User: What is the target?

Advisor: It is a Sel1 repeat family protein from Gammaproteobacteria, or possibly one domain of it.

User: Here are the starting sequences.

Target: MESFSVELWLPLATAGDSQARFNLGKIFSSGLGVNQDYEHAIYWFQLAAEQGHDDSQFNLGWLYHLGLGGYKDIQKASEWYLKAAEQGHAEAQFHLGRLYAFSDLRNDAFAVEWFLSAAKQGHDSAQFKLGWMYHLGLGVEKSDKQAFNWFILAAEQDHAGAQASLGEMYKHGWGVEQDDAAAQKWFSRSQLMP

Minibinder, 87 residues: SRKRTRADDERAERALLAGVDAAHAKYQSLLANARSTEEKIKYVLWFFDQLDMLTLIHQAATESNEIHEKVARLQREASIYLYKLTQ

Predicted starting complex, target first:
Amino acid sequence: MESFSVELWLPLATAGDSQARFNLGKIFSSGLGVNQDYEHAIYWFQLAAEQGHDDSQFNLGWLYHLGLGGYKDIQKASEWYLKAAEQGHAEAQFHLGRLYAFSDLRNDAFAVEWFLSAAKQGHDSAQFKLGWMYHLGLGVEKSDKQAFNWFILAAEQDHAGAQASLGEMYKHGWGVEQDDAAAQKWFSRSQLMP
Amino acid sequence: SRKRTRADDERAERALLAGVDAAHAKYQSLLANARSTEEKIKYVLWFFDQLDMLTLIHQAATESNEIHEKVARLQREASIYLYKLTQ
Repeated sequence: MESFSVELWLPLATAGDSQARFNLGKIFSSGLGVNQDYEHAIYWFQLAAEQGHDDSQFNLGWLYHLGLGGYKDIQKASEWYLKAAEQGHAEAQFHLGRLYAFSDLRNDAFAVEWFLSAAKQGHDSAQFKLGWMYHLGLGVEKSDKQAFNWFILAAEQDHAGAQASLGEMYKHGWGVEQDDAAAQKWFSRSQLMP
Repeated sequence: SRKRTRADDERAERALLAGVDAAHAKYQSLLANARSTEEKIKYVLWFFDQLDMLTLIHQAATESNEIHEKVARLQREASIYLYKLTQ
């Protein structure tokens, strides 16, 4: 047994415990207490994901998306993200939306649906993406009012791009009454460290 | 168990900064070769996506004020540019 955590989880994972399998996947993918090993991470995540473990489904999709431990496989990434997303996993919903916005799977309407699901759960990057999709009319009817509402939620979570976007909206009066002082406040905040 | 050393953390930070710089350089190249305003908008949205992905990798690997500050600045500059494109 290698690592302080592998010895703890291995008996349970071997017996079929999906959380223990997920924990081993995380240990090997992070290299915490062992050498980083994406092949072992995929092995344990796969077993947990097949049992319906949503964090494992997301992490497996993430590994295929980045090509870690093998060749990049967008189709497999989307399939695993979809399983996690259907269980309400916000990060999987966000990344599935990304695949529909920026990959060969492109479909802006589907991207909006998945970004919306993640954004409603408070996912700041999804709120940011959705704000731009409303401003540009990608997959939805163009609406600067909706764009403003989504950017405000992301900006209050300190998303720098959303804060800069609010600065521009206040500066030009897009979706909100023009206000140079508010614009400057949001621009300044977009440069602050957490 | 094995802990990450200061040298390991510094190597990870340098790799992530190089990733941000590479994404920025590719973005600039894509913009320079863009044939239409629609392509420029697509490349800005792509760049936002790359910065969000690098932020997630940063959280998993190490915490660095320099990476956070650089990503925030690049997001601000790209947001201003994108609004200019949509006027």

What is the site like?

Advisor: It is mostly helical. The binder's second helix lies against target residues including W62, R98, F102, F128 and W132. Its third helix runs from target M193 past A164 to H135 and W174. All interfaces here are modelled, and all binding effects are predicted from them, not measured. Each variant is compared with the reference, the best design so far, which is initially the starting one.

User: How's binding affected by A72L?

Advisor: Negatively, by prediction. Binder A72, in the third helix, only grazes target A160 and S190. With leucine, the binder cannot be placed reliably, so there are no new contacts to explain the loss. Alanine stays.

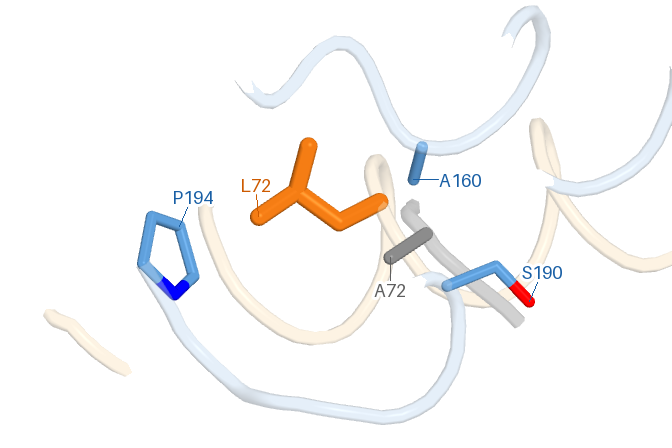
A72L is shown with the old side chain in gray, the new one in orange, and target A160, S190 and P194 in blue. Throughout, dashed lines are the polar contacts of just the one model drawn; some don't hold up in repeat predictions, and the text doesn't count them.

User: Is L45I+R76F+L82D tolerated without loss of affinity?

Advisor: No, predicted affinity falls. In the reference, binder L45 rests against target F102, W132 and L136, binder R76 against target A164, F187 and Q191, and binder L82 against target W132. The variant has no dependable pose and is dropped. A charge beside that tryptophan could be costly, but no single swap can be blamed.

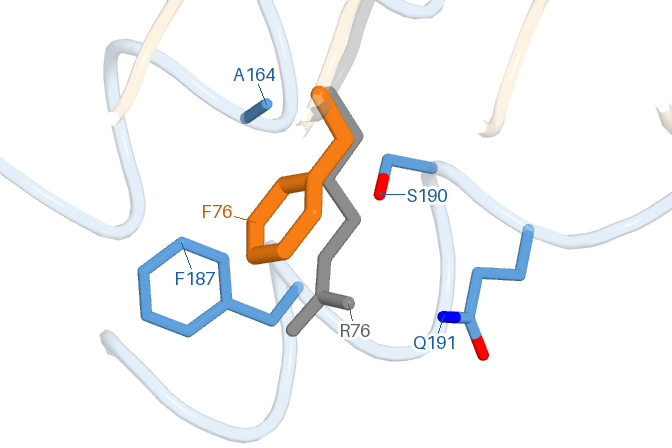
R76F is shown near target A164, F187, S190 and Q191, with the variant laid onto the earlier pose.

User: What happens to binding when the binder carries L82I?

Advisor: It is expected to stay level. Both side chains reach target W132 from the third helix, suggesting that either hydrophobic shape suits the ring. The reference keeps leucine.

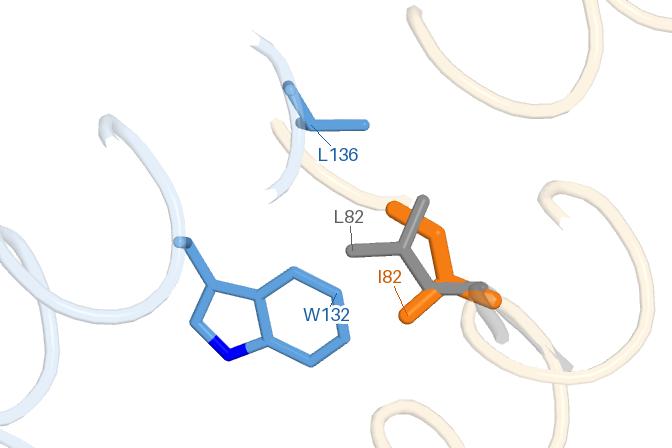
L82I is shown beside target W132 and L136.

User: What's the binding verdict on M53E?

Advisor: Favorable: stronger predicted binding. Binder M53, in the second helix, lies against target W62 and L66. Glutamate gives up the tryptophan contact, keeps the leucine and adds a salt bridge to target R98, which plausibly explains the gain. This variant becomes the reference.

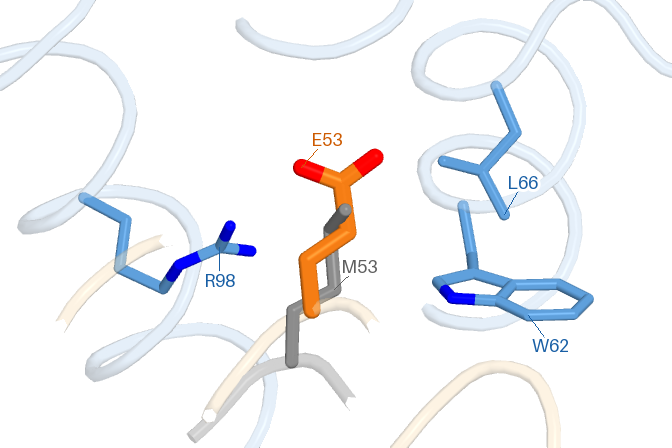
M53E is shown with target W62, L66 and R98.

User: How does F48I affect binding?

Advisor: Negatively, in the model. Binder F48, in the second helix, spans target F128 and W132, while isoleucine reaches only the former. Contacts with target L32, W62 and L136 also disappear elsewhere. A broad aromatic ring seems better able to bridge two target rings, and phenylalanine stays.

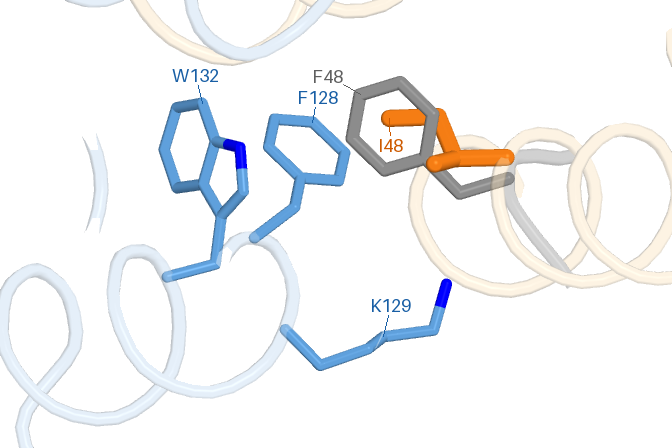
F48I is shown with target F128, K129 and W132.

User: Is D49A tolerated without loss of affinity?

Advisor: No, affinity is predicted to drop. Binder D49, in the second helix, forms a salt bridge with target R98 and touches target F102. Alanine retains only the latter contact, and the binder also loses contacts with target L136 and L66. The missing charge pair is the likely cost, and the swap is dropped.

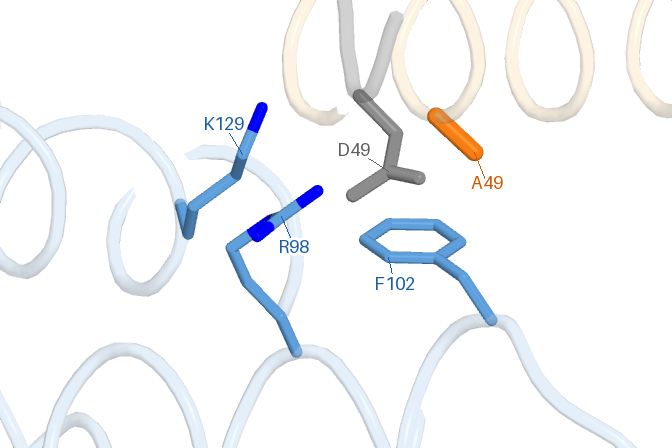
D49A is shown with target R98, F102 and K129.

User: What happens to binding with D49Q?

Advisor: It is expected to deteriorate. Glutamine hydrogen-bonds to target R98 and still touches F102, but is neutral. Binder D52 gains a salt bridge to that arginine while binder E53 loses its own. Together with the alanine result, this suggests that negative charge matters at position 49. Aspartate stays.

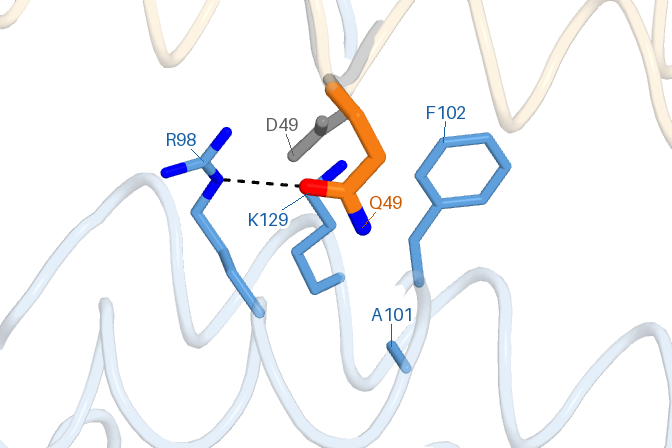
D49Q is shown with target R98, A101, F102 and K129.

User: What's the verdict on R2K?

Advisor: Indifferent: no real change is predicted. Binder R2, in the N-terminal loop, leans on target F4, whereas lysine just brushes target S3 and F4. The charge is conserved, and contacts elsewhere shift both ways. The reference is unchanged.

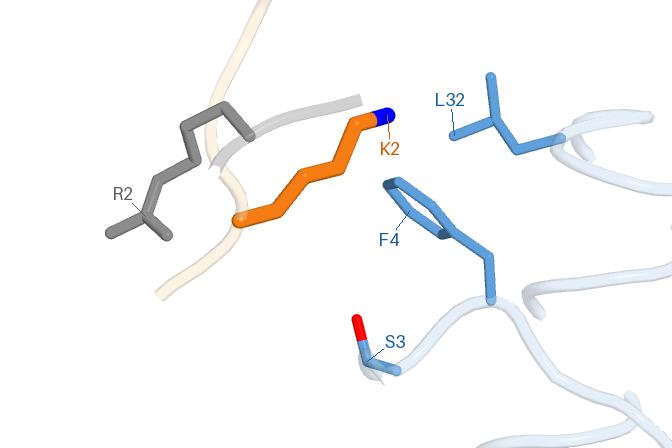
R2K is shown near target S3, F4 and L32, with the old binder laid onto the new pose.

User: How's binding affected by L82S?

Advisor: Negatively, as computed. Serine still meets target W132, and binder S79 gains a hydrogen bond to target S165, while binder N65 loses target M193. Since isoleucine is tolerated here, the small polar side chain probably covers the tryptophan less well than a larger hydrophobic one. Leucine stays.

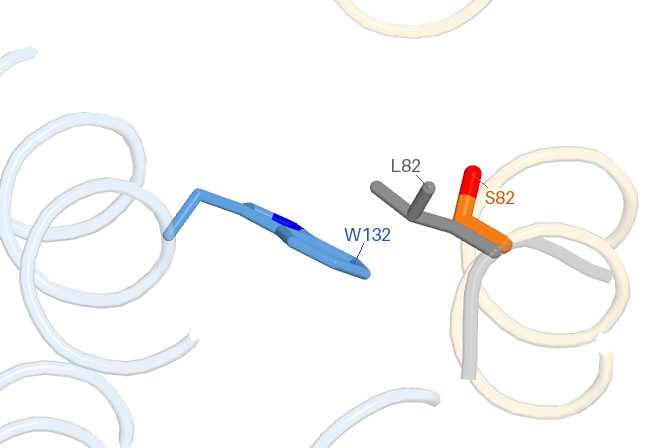
L82S is shown beside target W132.

User: Is T86H tolerated without loss of affinity?

Advisor: No, modelled affinity declines. Binder T86, at the end of the third helix, touches target H135 and hydrogen-bonds to it. Histidine lies against target L136 instead, and binder I41, I57 and R76 lose contacts. The short hydroxyl-bearing side chain seems to fit better, so threonine remains.

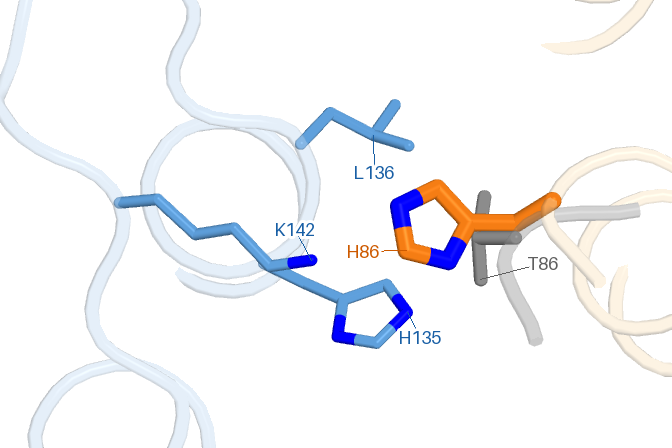
T86H is shown with target H135, L136 and K142.

User: What happens to binding with L45I alone?

Advisor: It is predicted to hold level. Either side chain reaches target F102 and L136 from the second helix, and leucine is retained. This hints that the earlier combined loss owes more to R76F or L82D, though the reference has since changed.

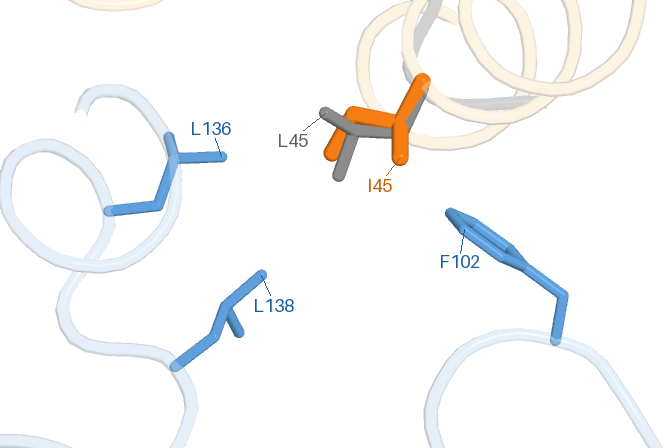
L45I is shown with target F102, L136 and L138.

User: What's the binding verdict on Y83F?

Advisor: Favorable: far stronger predicted binding. Both rings project from the third helix into a pocket of target W132, H135, S165, E168, M169 and W174. Elsewhere, binder N65 loses target M193, so the contacts don't explain the gain. Possibly tyrosine's hydroxyl sheds water on burial without finding a good hydrogen-bond partner. This variant becomes the reference.

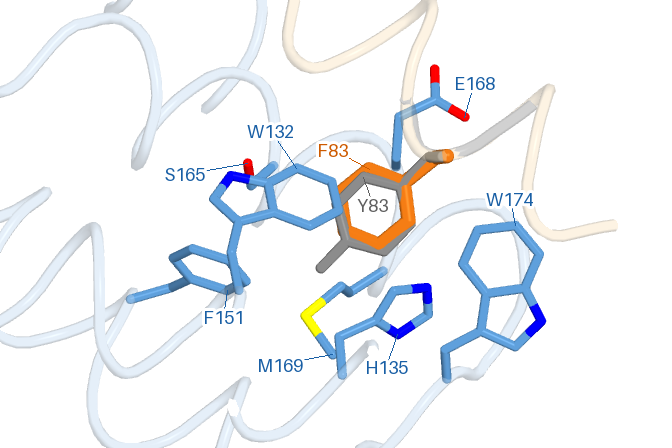
Y83F is shown among target W132, H135, F151, S165, E168, M169 and W174.

User: How's binding affected by N65R+Q75V+S79R?

Advisor: Very negatively, by prediction. Binder N65, in a loop, grazes target P194, and binder Q75, in the third helix, grazes target H159, A160 and G161. Neither replacement holds a consistent contact. Binder S79 hydrogen-bonds to the backbone of target G161, whereas arginine lies against target W132 and A164.

Meanwhile, binder F48 loses target F128 and W132, binder R76 loses target A164, and binder K42 nears the like-charged target R106. The bulky arginine at 79 may displace its neighbors, but its effect isn't isolated. None of these swaps is kept.

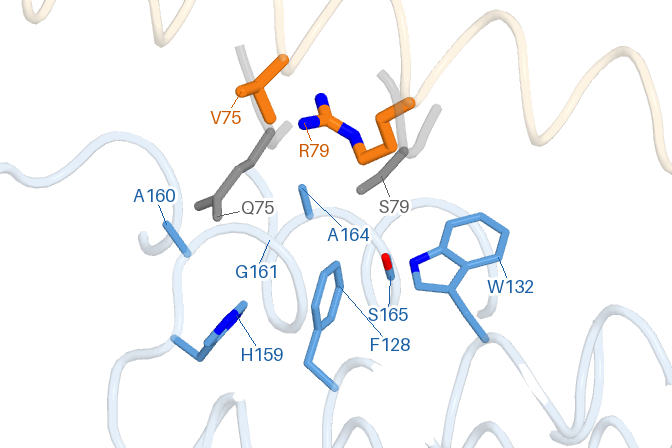
S79R and Q75V are shown with target F128, W132, H159, A160, G161, A164 and S165.

User: Is E69P+A72R+Q75H tolerated without loss of affinity?

Advisor: Yes, and predicted affinity even improves. All three sit early in the third helix. Proline keeps glutamate's contact with target M193, and histidine settles against target H159, which glutamine only skims. Where alanine hardly reaches target A160, arginine lies along target A160 and P194, forms a salt bridge with target D158, and hydrogen-bonds to the backbones of target D158 and L192. Binder Q87 also gains a hydrogen bond to target H172.

Unlike the leucine tried at 72, arginine can satisfy these polar groups. That is an attractive explanation, but credit belongs to the set, and all three swaps enter the reference.

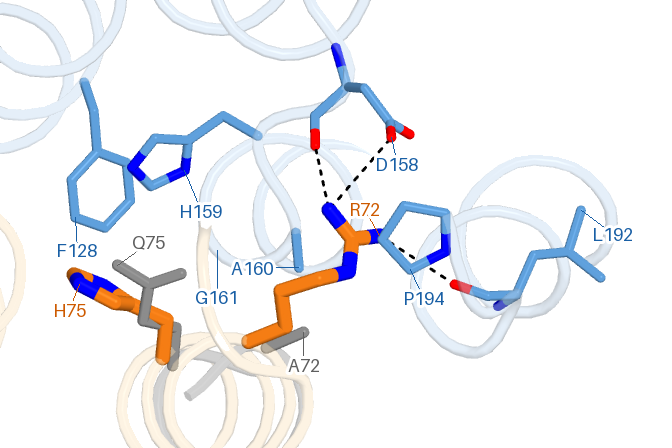
A72R and Q75H are shown with target F128, D158, H159, A160, G161, L192 and P194.

User: What happens to binding when the binder carries L56S?

Advisor: It is expected to improve. Binder L56, in the second helix, touches target W62 and H95, and serine keeps only the tryptophan. No new contact accounts for the gain, though a smaller side chain may ease crowding. The swap is carried forward.

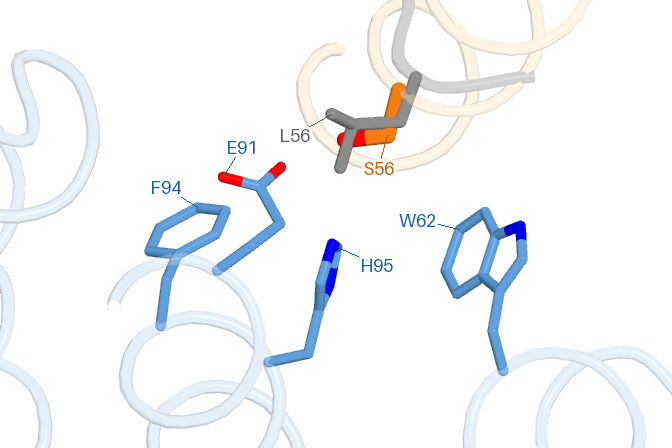
L56S is shown with target W62, E91, F94 and H95.

User: What's the verdict on R2Y+I57M+I67H?

Advisor: Indifferent: no real change in computed binding. Tyrosine rests on target F4 and L32, where arginine only skims target L32 and G33. Methionine, in the second helix, keeps isoleucine's contacts with target W62 and L66. At loop position 67, histidine trades a faint contact with target P194 for a hydrogen bond to target D124. These added contacts bring no apparent net benefit, and the reference stands.

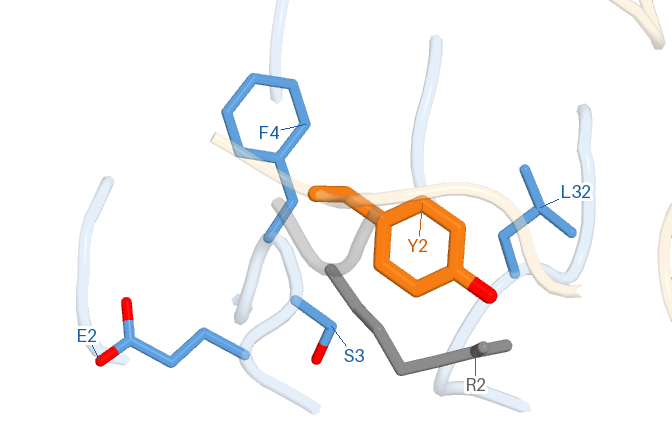
R2Y is shown near target E2, S3, F4 and L32, with the old binder laid onto the new pose.

User: How's binding affected by H75S?

Advisor: It isn't, really, according to the prediction. Binder H75 lies against target H159, while serine only brushes target F128, H159 and G161. Histidine stays, but seems unnecessary for the gain from E69P+A72R+Q75H.

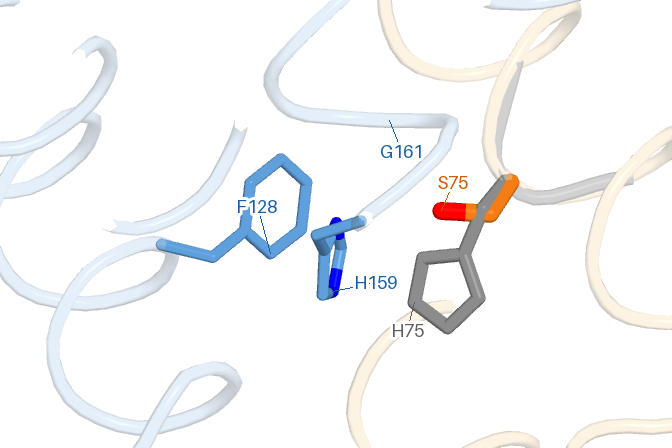
H75S is shown with target F128, H159 and G161.

User: Is Q87V tolerated without loss of affinity?

Advisor: Yes, with predicted affinity about unchanged. At the binder's C-terminus, valine keeps glutamine's contact with target W174 but loses the hydrogen bond to target H172, suggesting that this bond contributes little. Glutamine is retained.

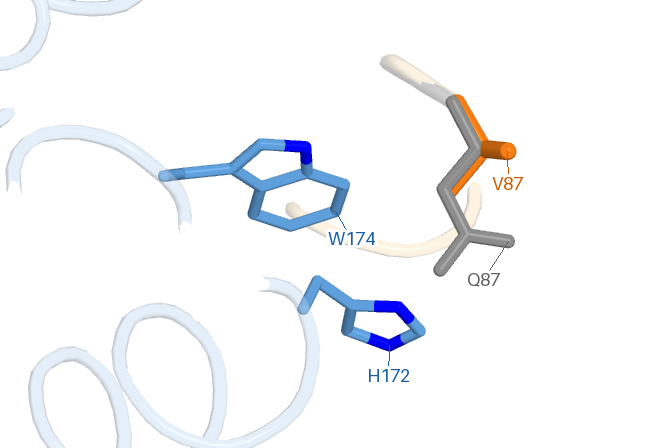
Q87V is shown beside target H172 and W174.

User: Which design ranks best overall?

Advisor: The one carrying M53E+L56S+E69P+A72R+Q75H+Y83F. Its predicted binding is far better than the start's, and its interface is modelled with confidence.

Final sequence: SRKRTRADDERAERALLAGVDAAHAKYQSLLANARSTEEKIKYVLWFFDQLDELTSIHQAATESNEIHPKVRRLHREASIYLFKLTQ

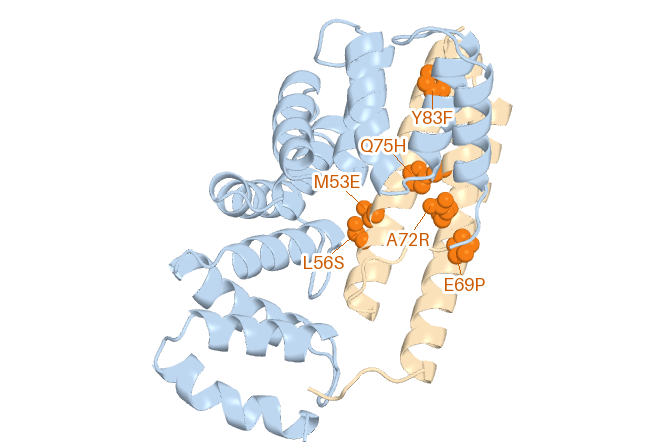
The final complex is shown with the target in pale blue, the binder in pale orange and side chains that differ from the start as orange spheres.

User: What does this target want from a binder?

Advisor: On the binder's second helix, the predictions favor acidic residues at 49 and 53 facing target R98, an aromatic ring at 48 across target F128 and W132, leucine or isoleucine at 45, and serine over leucine at 56.

On the third helix, they strongly favor phenylalanine over tyrosine at 83, along with leucine or isoleucine at 82 against target W132 and threonine at 86 beside target H135. Arginine at 72, reaching target D158, is favored in company with proline at 69. Binder positions 2, 75 and 87 look more permissive.

The predictions argue against neutralizing binder position 49, removing the ring at 48, or placing leucine at 72, serine at 82 or histidine at 86. Bulk at 79 is also suspect, though that evidence comes only from combined swaps.